Side-chain edits in an antibody Fv against an HTH iclR-type domain-containing protein

The target, an HTH iclR-type domain-containing protein: MTACHRNTQLSVQIRQILETVPESALPMTYQQLAEALALEPPRTIQRVALTLEELMREDAEQGRPFIAALVVSRQGEGLPAMGFFDLAVELERFPSDPAQYAEAYLAEFRQAMAQRG

The starting Fv: VH: QVQLVESGGGVVRPGRSLRLSCAASGFPLRYYAMNWVRQAPGKGLEWVAYIKKDGITKYYRDSVKGRFTISRDDSKNTLYLQMNSLRTEDTAVYYCAREAPSWGDDDDDPQRIDVWGLGTTVTVSS VL: DIVMTQSPLSLSVTPGEPASISCRSSQSLSETFGLKYLDWYLQKPGHSPQLLIYLASRRASGVPDRFSGSGSGTEYTLKISRVEAEDVGVYYCMQSLQFPRTFGQGTKLEIK

In silico complex, binder last:
Amino acid sequence: MTACHRNTQLSVQIRQILETVPESALPMTYQQLAEALALEPPRTIQRVALTLEELMREDAEQGRPFIAALVVSRQGEGLPAMGFFDLAVELERFPSDPAQYAEAYLAEFRQAMAQRG
Amino acid sequence: QVQLVESGGGVVRPGRSLRLSCAASGFPLRYYAMNWVRQAPGKGLEWVAYIKKDGITKYYRDSVKGRFTISRDDSKNTLYLQMNSLRTEDTAVYYCAREAPSWGDDDDDPQRIDVWGLGTTVTVSS
Amino acid sequence: DIVMTQSPLSLSVTPGEPASISCRSSQSLSETFGLKYLDWYLQKPGHSPQLLIYLASRRASGVPDRFSGSGSGTEYTLKISRVEAEDVGVYYCMQSLQFPRTFGQGTKLEIK
């Protein structure tokens, strides 16, 4: 998929980090992931987020659990930011009712963890 | 269904005030930065104001700064625009507009407007 | 303020033919790592605007693939490979690099 590589190098790096860090280091926060990538200001979180969106689309296309489920908001009570849920609903992987997001996320997180091998 | 519905427009004389409301449905407002965008009759789009999720950090176009106040009440899922000292050049359709969902713990830099309201008409004339 | 200049301001196209709309900014919208803070919106007659393209080249959800965006720096282009009747309306570019956010003047697309 040629269009998936608007920032291909960063997406490969993010998958590698999230697939190889110890289980005790997961979930990571968006800031922790930006730091692990050695990103320099400005707009470090935005770059991480846009790349995670690319990975979510790729995972949905391939029928895989969202690797982006391994990244969470520091202040979101163990959940990803709203951008994750909005995209997951757009991709028809999550229910559209926000009251169901936490339950759907926990199932997705477990699947993404299991996929790490 | 995700929807934004504005109300509170009307016809007023210069110098008067109006308060616009924007009711959000189908999504929890608290997770989104929000905008007001206006369109004068027969003219193009003009960005007016932006408010972050924190409800505190706000930006305005220069021509409305000091006269307009954007605010939000996330418990009511409603965005507001208080418009004081209205001028004839403020005549427009006013759109409530949702910023694409934020990611991460930091306040968002603006990205793109992904949901637009239906618009409410404000006419300022003597 | 970043001034956004669209051309042409009006465009009349035979159905099935391509269309191209340009947007020029008074300063670069590209940041150091290649992100391009330029969006395209369509306002169909009697409707609110809708997002078509963001970050210069990414299609919003549900936007047909006949729409494509490209460009960098100060010059951006929206292309429609085959214009259909439903594409009629006014197209706006908008920059989000800095406040105030600013739109181009709009390009009205009509069917011949």

The site is largely helical. Target residues R43, Q46 and R47 form a polar, positively charged patch, followed by the nonpolar A49 and L50 and the acidic E53 and E54. Another helix supplies M82, G83, F84 and D86, and target Y30 and a loop around S73 also take part. In the starting design, VH reaches across these regions, mostly through CDR-H3, while VL mainly faces the stretch from R43 to E54.

All structures and outcomes here are computed rather than measured, so each change in binding reflects how a model rates the predicted interface. Numbering is sequential along each chain, and the parent is the best design so far.

The first mutant changes R to N at position 98 of VH. Owing to this edit, the complex is predicted to weaken. The arginine, at the base of CDR-H3, only grazes target D86, yet with asparagine the model cannot place the Fv reliably. So faint a contact does not explain the loss, and the arginine may instead support the loop. R98 stays.

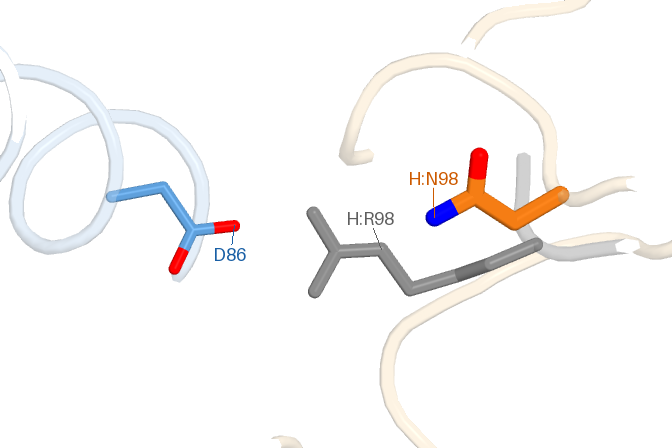
R to N at position 98 of VH near target D86, with the old side chain gray, the new one orange and the target residue blue. The close-ups each come from a single predicted structure, whose polar contacts are dashed; a bond that most other predictions lack is treated as absent in the text.

A mutant with F to D at position 33 and R to V at position 58, both in VL, is annotated as lowering predicted affinity. In the parent, F33 of CDR-L1 rests against target R47, and R58 of CDR-L2 forms a salt bridge with target E54. The mutant has no dependable bound structure. Losing either interaction could be responsible, and neither edit is kept.

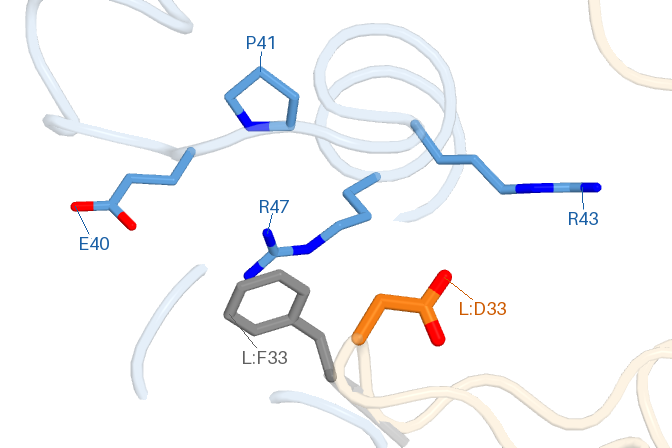
F to D at position 33 of VL, laid onto the parent's pose, with target E40, P41, R43 and R47.

For P to G at position 110 of VH with R to N at position 58 of VL, the computed annotation is affinity-reducing. VH P110 only brushes target R43 and Q46, but glycine may loosen CDR-H3, while asparagine at VL 58 lacks the charge to pair with target E54. The mutant's placement is uncertain and the two effects cannot be separated. The parent stands.

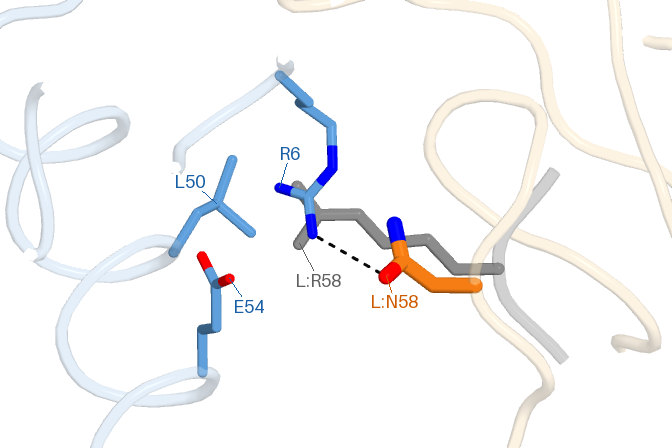
R to N at position 58 of VL, with target R6, L50 and E54.

Next come D to S at position 109 of VH and G to E at position 34 of VL. Owing to the pair, the modelled complex strengthens. VH D109 lies against target R43, and serine keeps that contact while adding a hydrogen bond. VL 34 has no lasting target contact in either form. Elsewhere, VL L35 gains packing against target R47, and VH D105 loses its packing against target S73. A small hydroxyl may fit this polar patch better than a carboxylate, though neither edit can be credited alone. Both enter the parent.

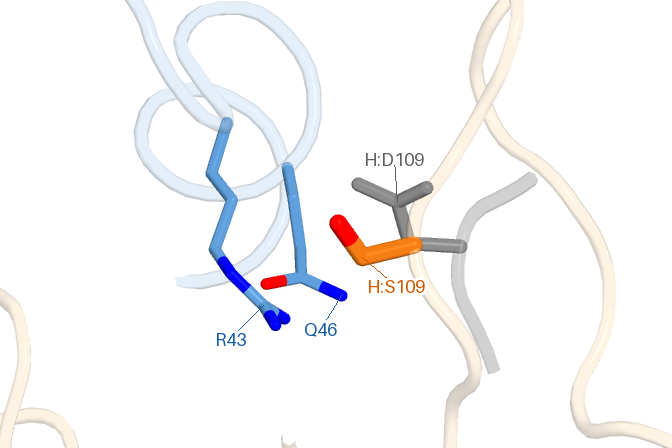
D to S at position 109 of VH, with target R43 and Q46.

The mutant with G to I at position 104 of VH is annotated as preserving predicted affinity. Glycine scarcely reaches target I45, whereas isoleucine sits against both I45 and Q46. VL E34 also gains a salt bridge to target R47, but VL Y37 loses its hydrogen bond to target R43. The gains and the loss may offset each other, and the parent keeps glycine.

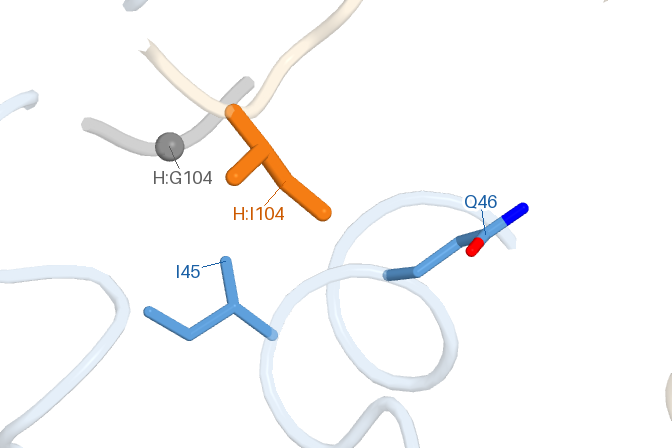
G to I at position 104 of VH, with target I45 and Q46.

For Q to M at position 111 of VH with L to V at position 97 of VL, the prediction is affinity-neutral. Methionine settles against target Q46, which glutamine only skims, and the shorter valine in CDR-L3 gives up a marginal contact with target R43. VH S109 gains a backbone hydrogen bond to target Q46. These adjustments bring no clear net benefit and are not carried forward.

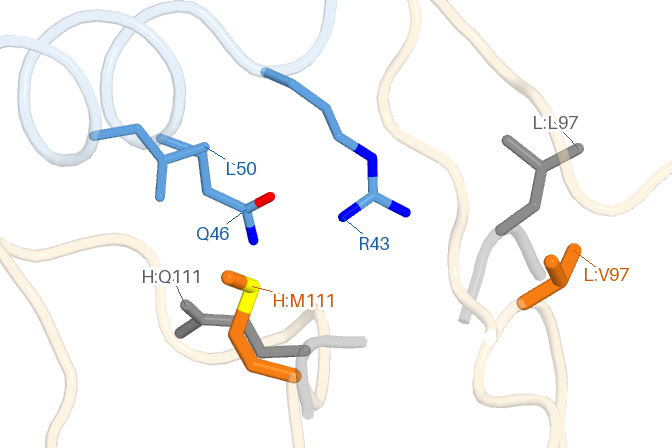
Q to M at position 111 of VH and L to V at position 97 of VL, with target R43, Q46 and L50.

Owing to R to H at position 112 of VH, the complex is expected to weaken. Arginine makes glancing contact with target E53, while histidine has no consistent partner, and VH D105 loses its packing against target Q75. A long, positive side chain may be useful near the acidic E53 even without a salt bridge. R112 is retained.

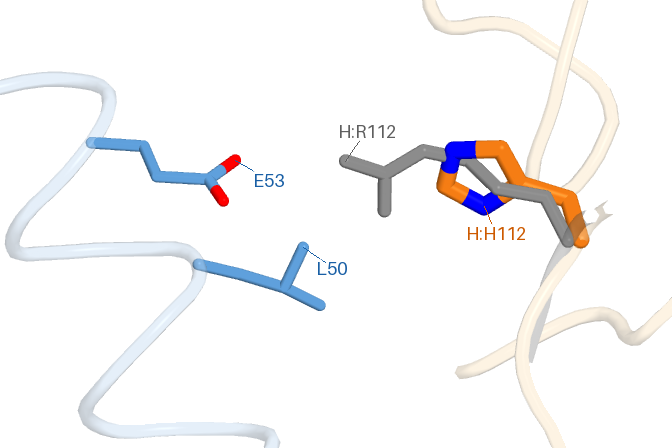
R to H at position 112 of VH, with target L50 and E53.

The mutant with Y to E at position 31 of VH is annotated by the model as affinity-lowering. This CDR-H1 tyrosine lies against target M82, and with glutamate no reliable pose emerges. Aromatic rings pair well with methionine's polarizable sulfur, whereas a carboxylate is probably a poor cover for that nonpolar surface. The edit is dropped.

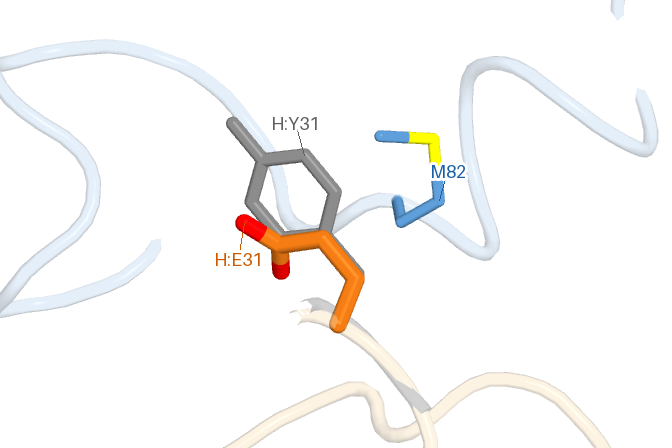
Y to E at position 31 of VH, with target M82.

For Y to E at position 31 together with W to Y at position 103, both in VH, the computed annotation is affinity-reducing. Besides the contact between VH Y31 and target M82, the parent has VH W103 nestled among target Y30, A49, L52, E53, M56, G83 and F84. The mutant cannot be positioned with confidence. Since E31 alone has that effect, little can be concluded about tyrosine at 103. The parent is unchanged.

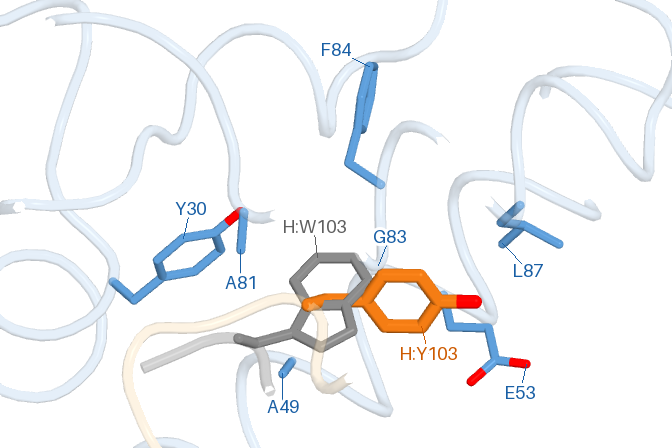
W to Y at position 103 of VH, with target Y30, A49, E53, G83 and F84.

Owing to W to L at position 103 of VH, the predicted complex strengthens greatly. Leucine keeps the tryptophan's packing against target A49, E53 and G83, gives up the rest, and gains a backbone hydrogen bond to target Y30. Its neighbor VH S102 now forms a backbone-to-backbone hydrogen bond with target G83, and VH D105 settles against target Y30 and S73. Packing is lost between VH D105 and target Q75, and between VL Y37 and target R43. The smaller nonpolar side chain probably lets the loop seat its backbone better, which would make the tryptophan's wide reach a misleading guide to fit. This mutant becomes the parent.

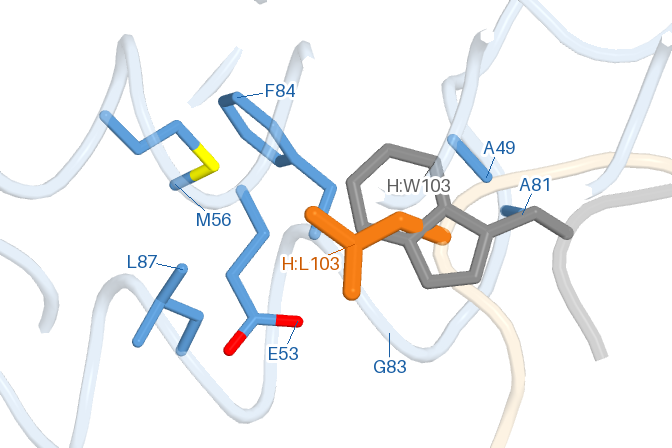
W to L at position 103 of VH, with target A49, E53, M56, G83 and F84.

A mutant with L to P at position 103 of VH and T to S at position 32 of VL is annotated as sharply lowering predicted affinity. Proline contacts target Q46, A49 and L50, leaving E53 and G83. The backbone hydrogen bonds to target Y30 and G83 disappear, as does the packing of VH Y32 against target D86 and of VH D105 against target Y30. In VL, serine trades threonine's contact with target P42 for a faint one with R47, which VL E34 now also meets. Proline's rigid ring and missing amide hydrogen are a plausible cause, but the VL edit may contribute. Both are discarded.

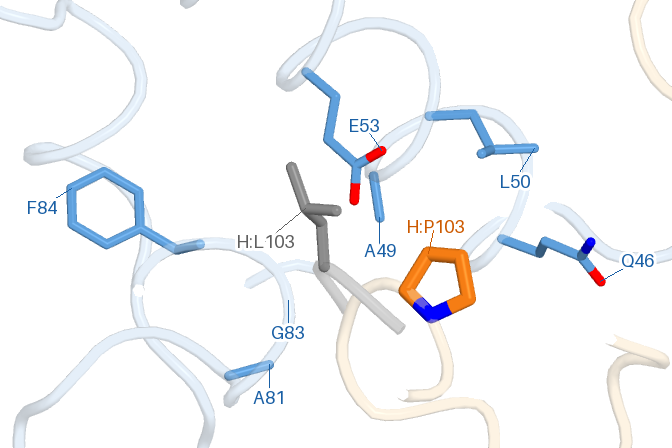
L to P at position 103 of VH, with target Q46, A49, L50, E53 and G83.

For S to V at position 109 of VH, the prediction is affinity-reducing. In the current parent, the serine hydrogen-bonds to target Q46. Valine touches target R43 and Q46 but has no hydroxyl to offer. VH P110 also loses its backbone hydrogen bond to target Q46, and VL T32 leaves target P42. This patch seems to prefer a small polar partner, and serine stays.

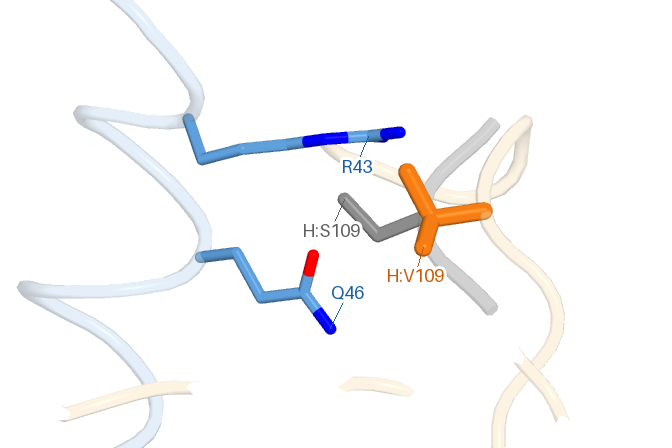
S to V at position 109 of VH, with target R43 and Q46.

Owing to P to A at position 101 of VH, the modelled complex strengthens. Proline presses against target M82, G83 and D86, while alanine meets only M82. Target D86 loses a salt bridge that VH R98 makes in the parent, but it is also no longer close to the like charge of VH D114. Relief of that repulsion, or a less constrained CDR-H3 backbone, may outweigh the lost contacts. Alanine joins the parent.

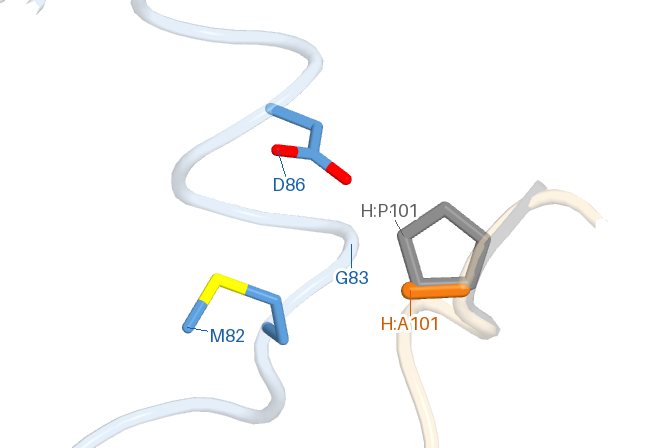
P to A at position 101 of VH, with target M82, G83 and D86.

The mutant with Y to I at position 31 of VH is annotated as lowering computed affinity. Isoleucine still lies against target M82, while VL Y37 loses its hydrogen bond to target R43. The local contacts do not explain the decline, but together with the glutamate result it suggests that tyrosine's flat ring matters beyond being nonpolar. Y31 remains.

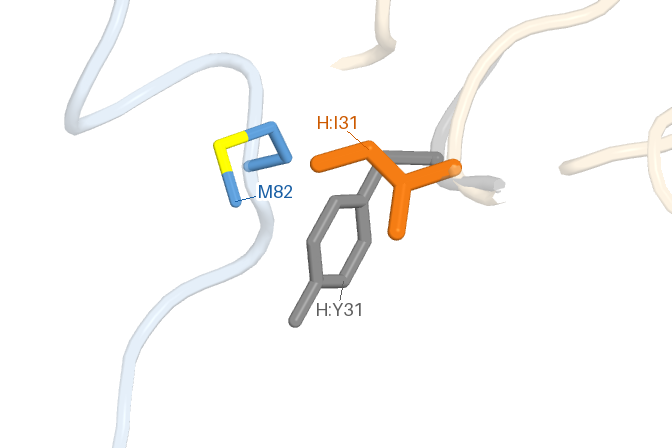
Y to I at position 31 of VH, with target M82.

For L to D at position 35 of VL, the predicted annotation is affinity-reducing. This CDR-L1 leucine lies along target R43, Q46 and R47, whereas aspartate hardly reaches R47 and L50. New packing appears at VH L103, VL F33 and VL Y54. However, VH D108 and P110 lose their backbone hydrogen bonds to target R43 and Q46, and VL T32 parts from target P42. Although an acid looks like a natural partner for arginines, covering their nonpolar stems seems more useful here. The edit is not kept.

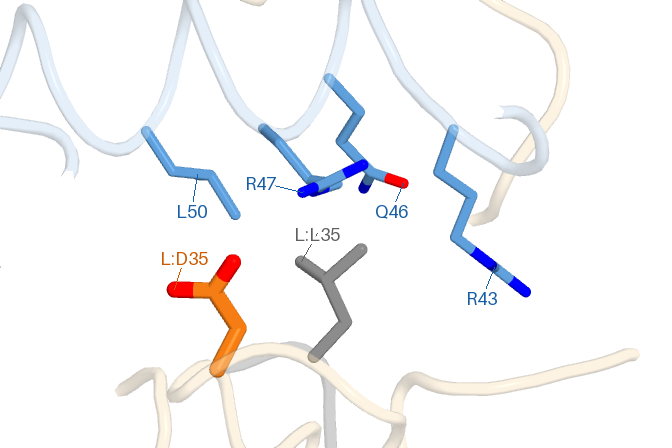
L to D at position 35 of VL, with target R43, Q46, R47 and L50.

The best design overall carries P to A at position 101, W to L at position 103 and D to S at position 109 of VH, plus G to E at position 34 of VL. It is predicted to bind far better than the start, and its interface is modelled with confidence.

Its sequence: VH: QVQLVESGGGVVRPGRSLRLSCAASGFPLRYYAMNWVRQAPGKGLEWVAYIKKDGITKYYRDSVKGRFTISRDDSKNTLYLQMNSLRTEDTAVYYCAREAASLGDDDDSPQRIDVWGLGTTVTVSS VL: DIVMTQSPLSLSVTPGEPASISCRSSQSLSETFELKYLDWYLQKPGHSPQLLIYLASRRASGVPDRFSGSGSGTEYTLKISRVEAEDVGVYYCMQSLQFPRTFGQGTKLEIK

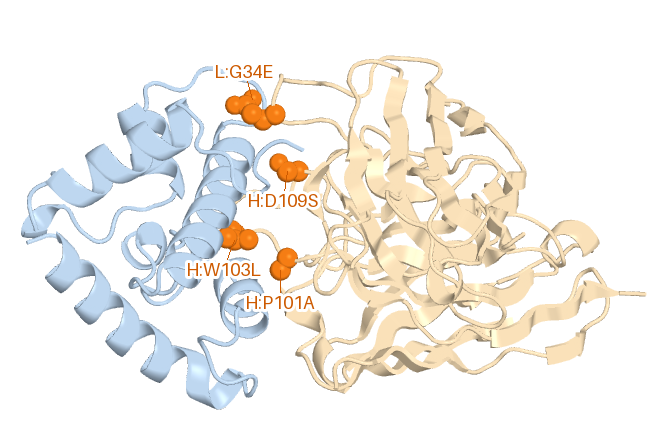
The whole final complex, with the target pale blue, the Fv pale orange and the side chains that differ from the start as orange spheres.

Against this target, the predictions favor a CDR-H3 that makes backbone hydrogen bonds: VH S102 to target G83, L103 to target Y30, D108 to target R43 and P110 to target Q46. The clearest side-chain preference is for a medium-sized aliphatic residue, leucine, at VH 103. They also favor a small alanine at VH 101, a small polar serine at VH 109, an aromatic tyrosine at VH 31 against target M82, and a nonpolar leucine at VL 35 along the basic patch. Arginine is preferred at VH 98 and 112 despite limited contact. VL R58, paired with target E54, also looks worth keeping, as do VL F33 and T32 and VH P110, though the evidence for these comes only from combined edits.

The predictions disfavor acids at VH 31 and VL 35, isoleucine at VH 31, valine at VH 109, proline at VH 101, and tryptophan or probably proline at VH 103. Extra nonpolar packing at VH 104 or 111 shows no clear gain. Overall, they favor side chains that let the loops seat and keep their hydrogen bonds over those that simply touch more of the target.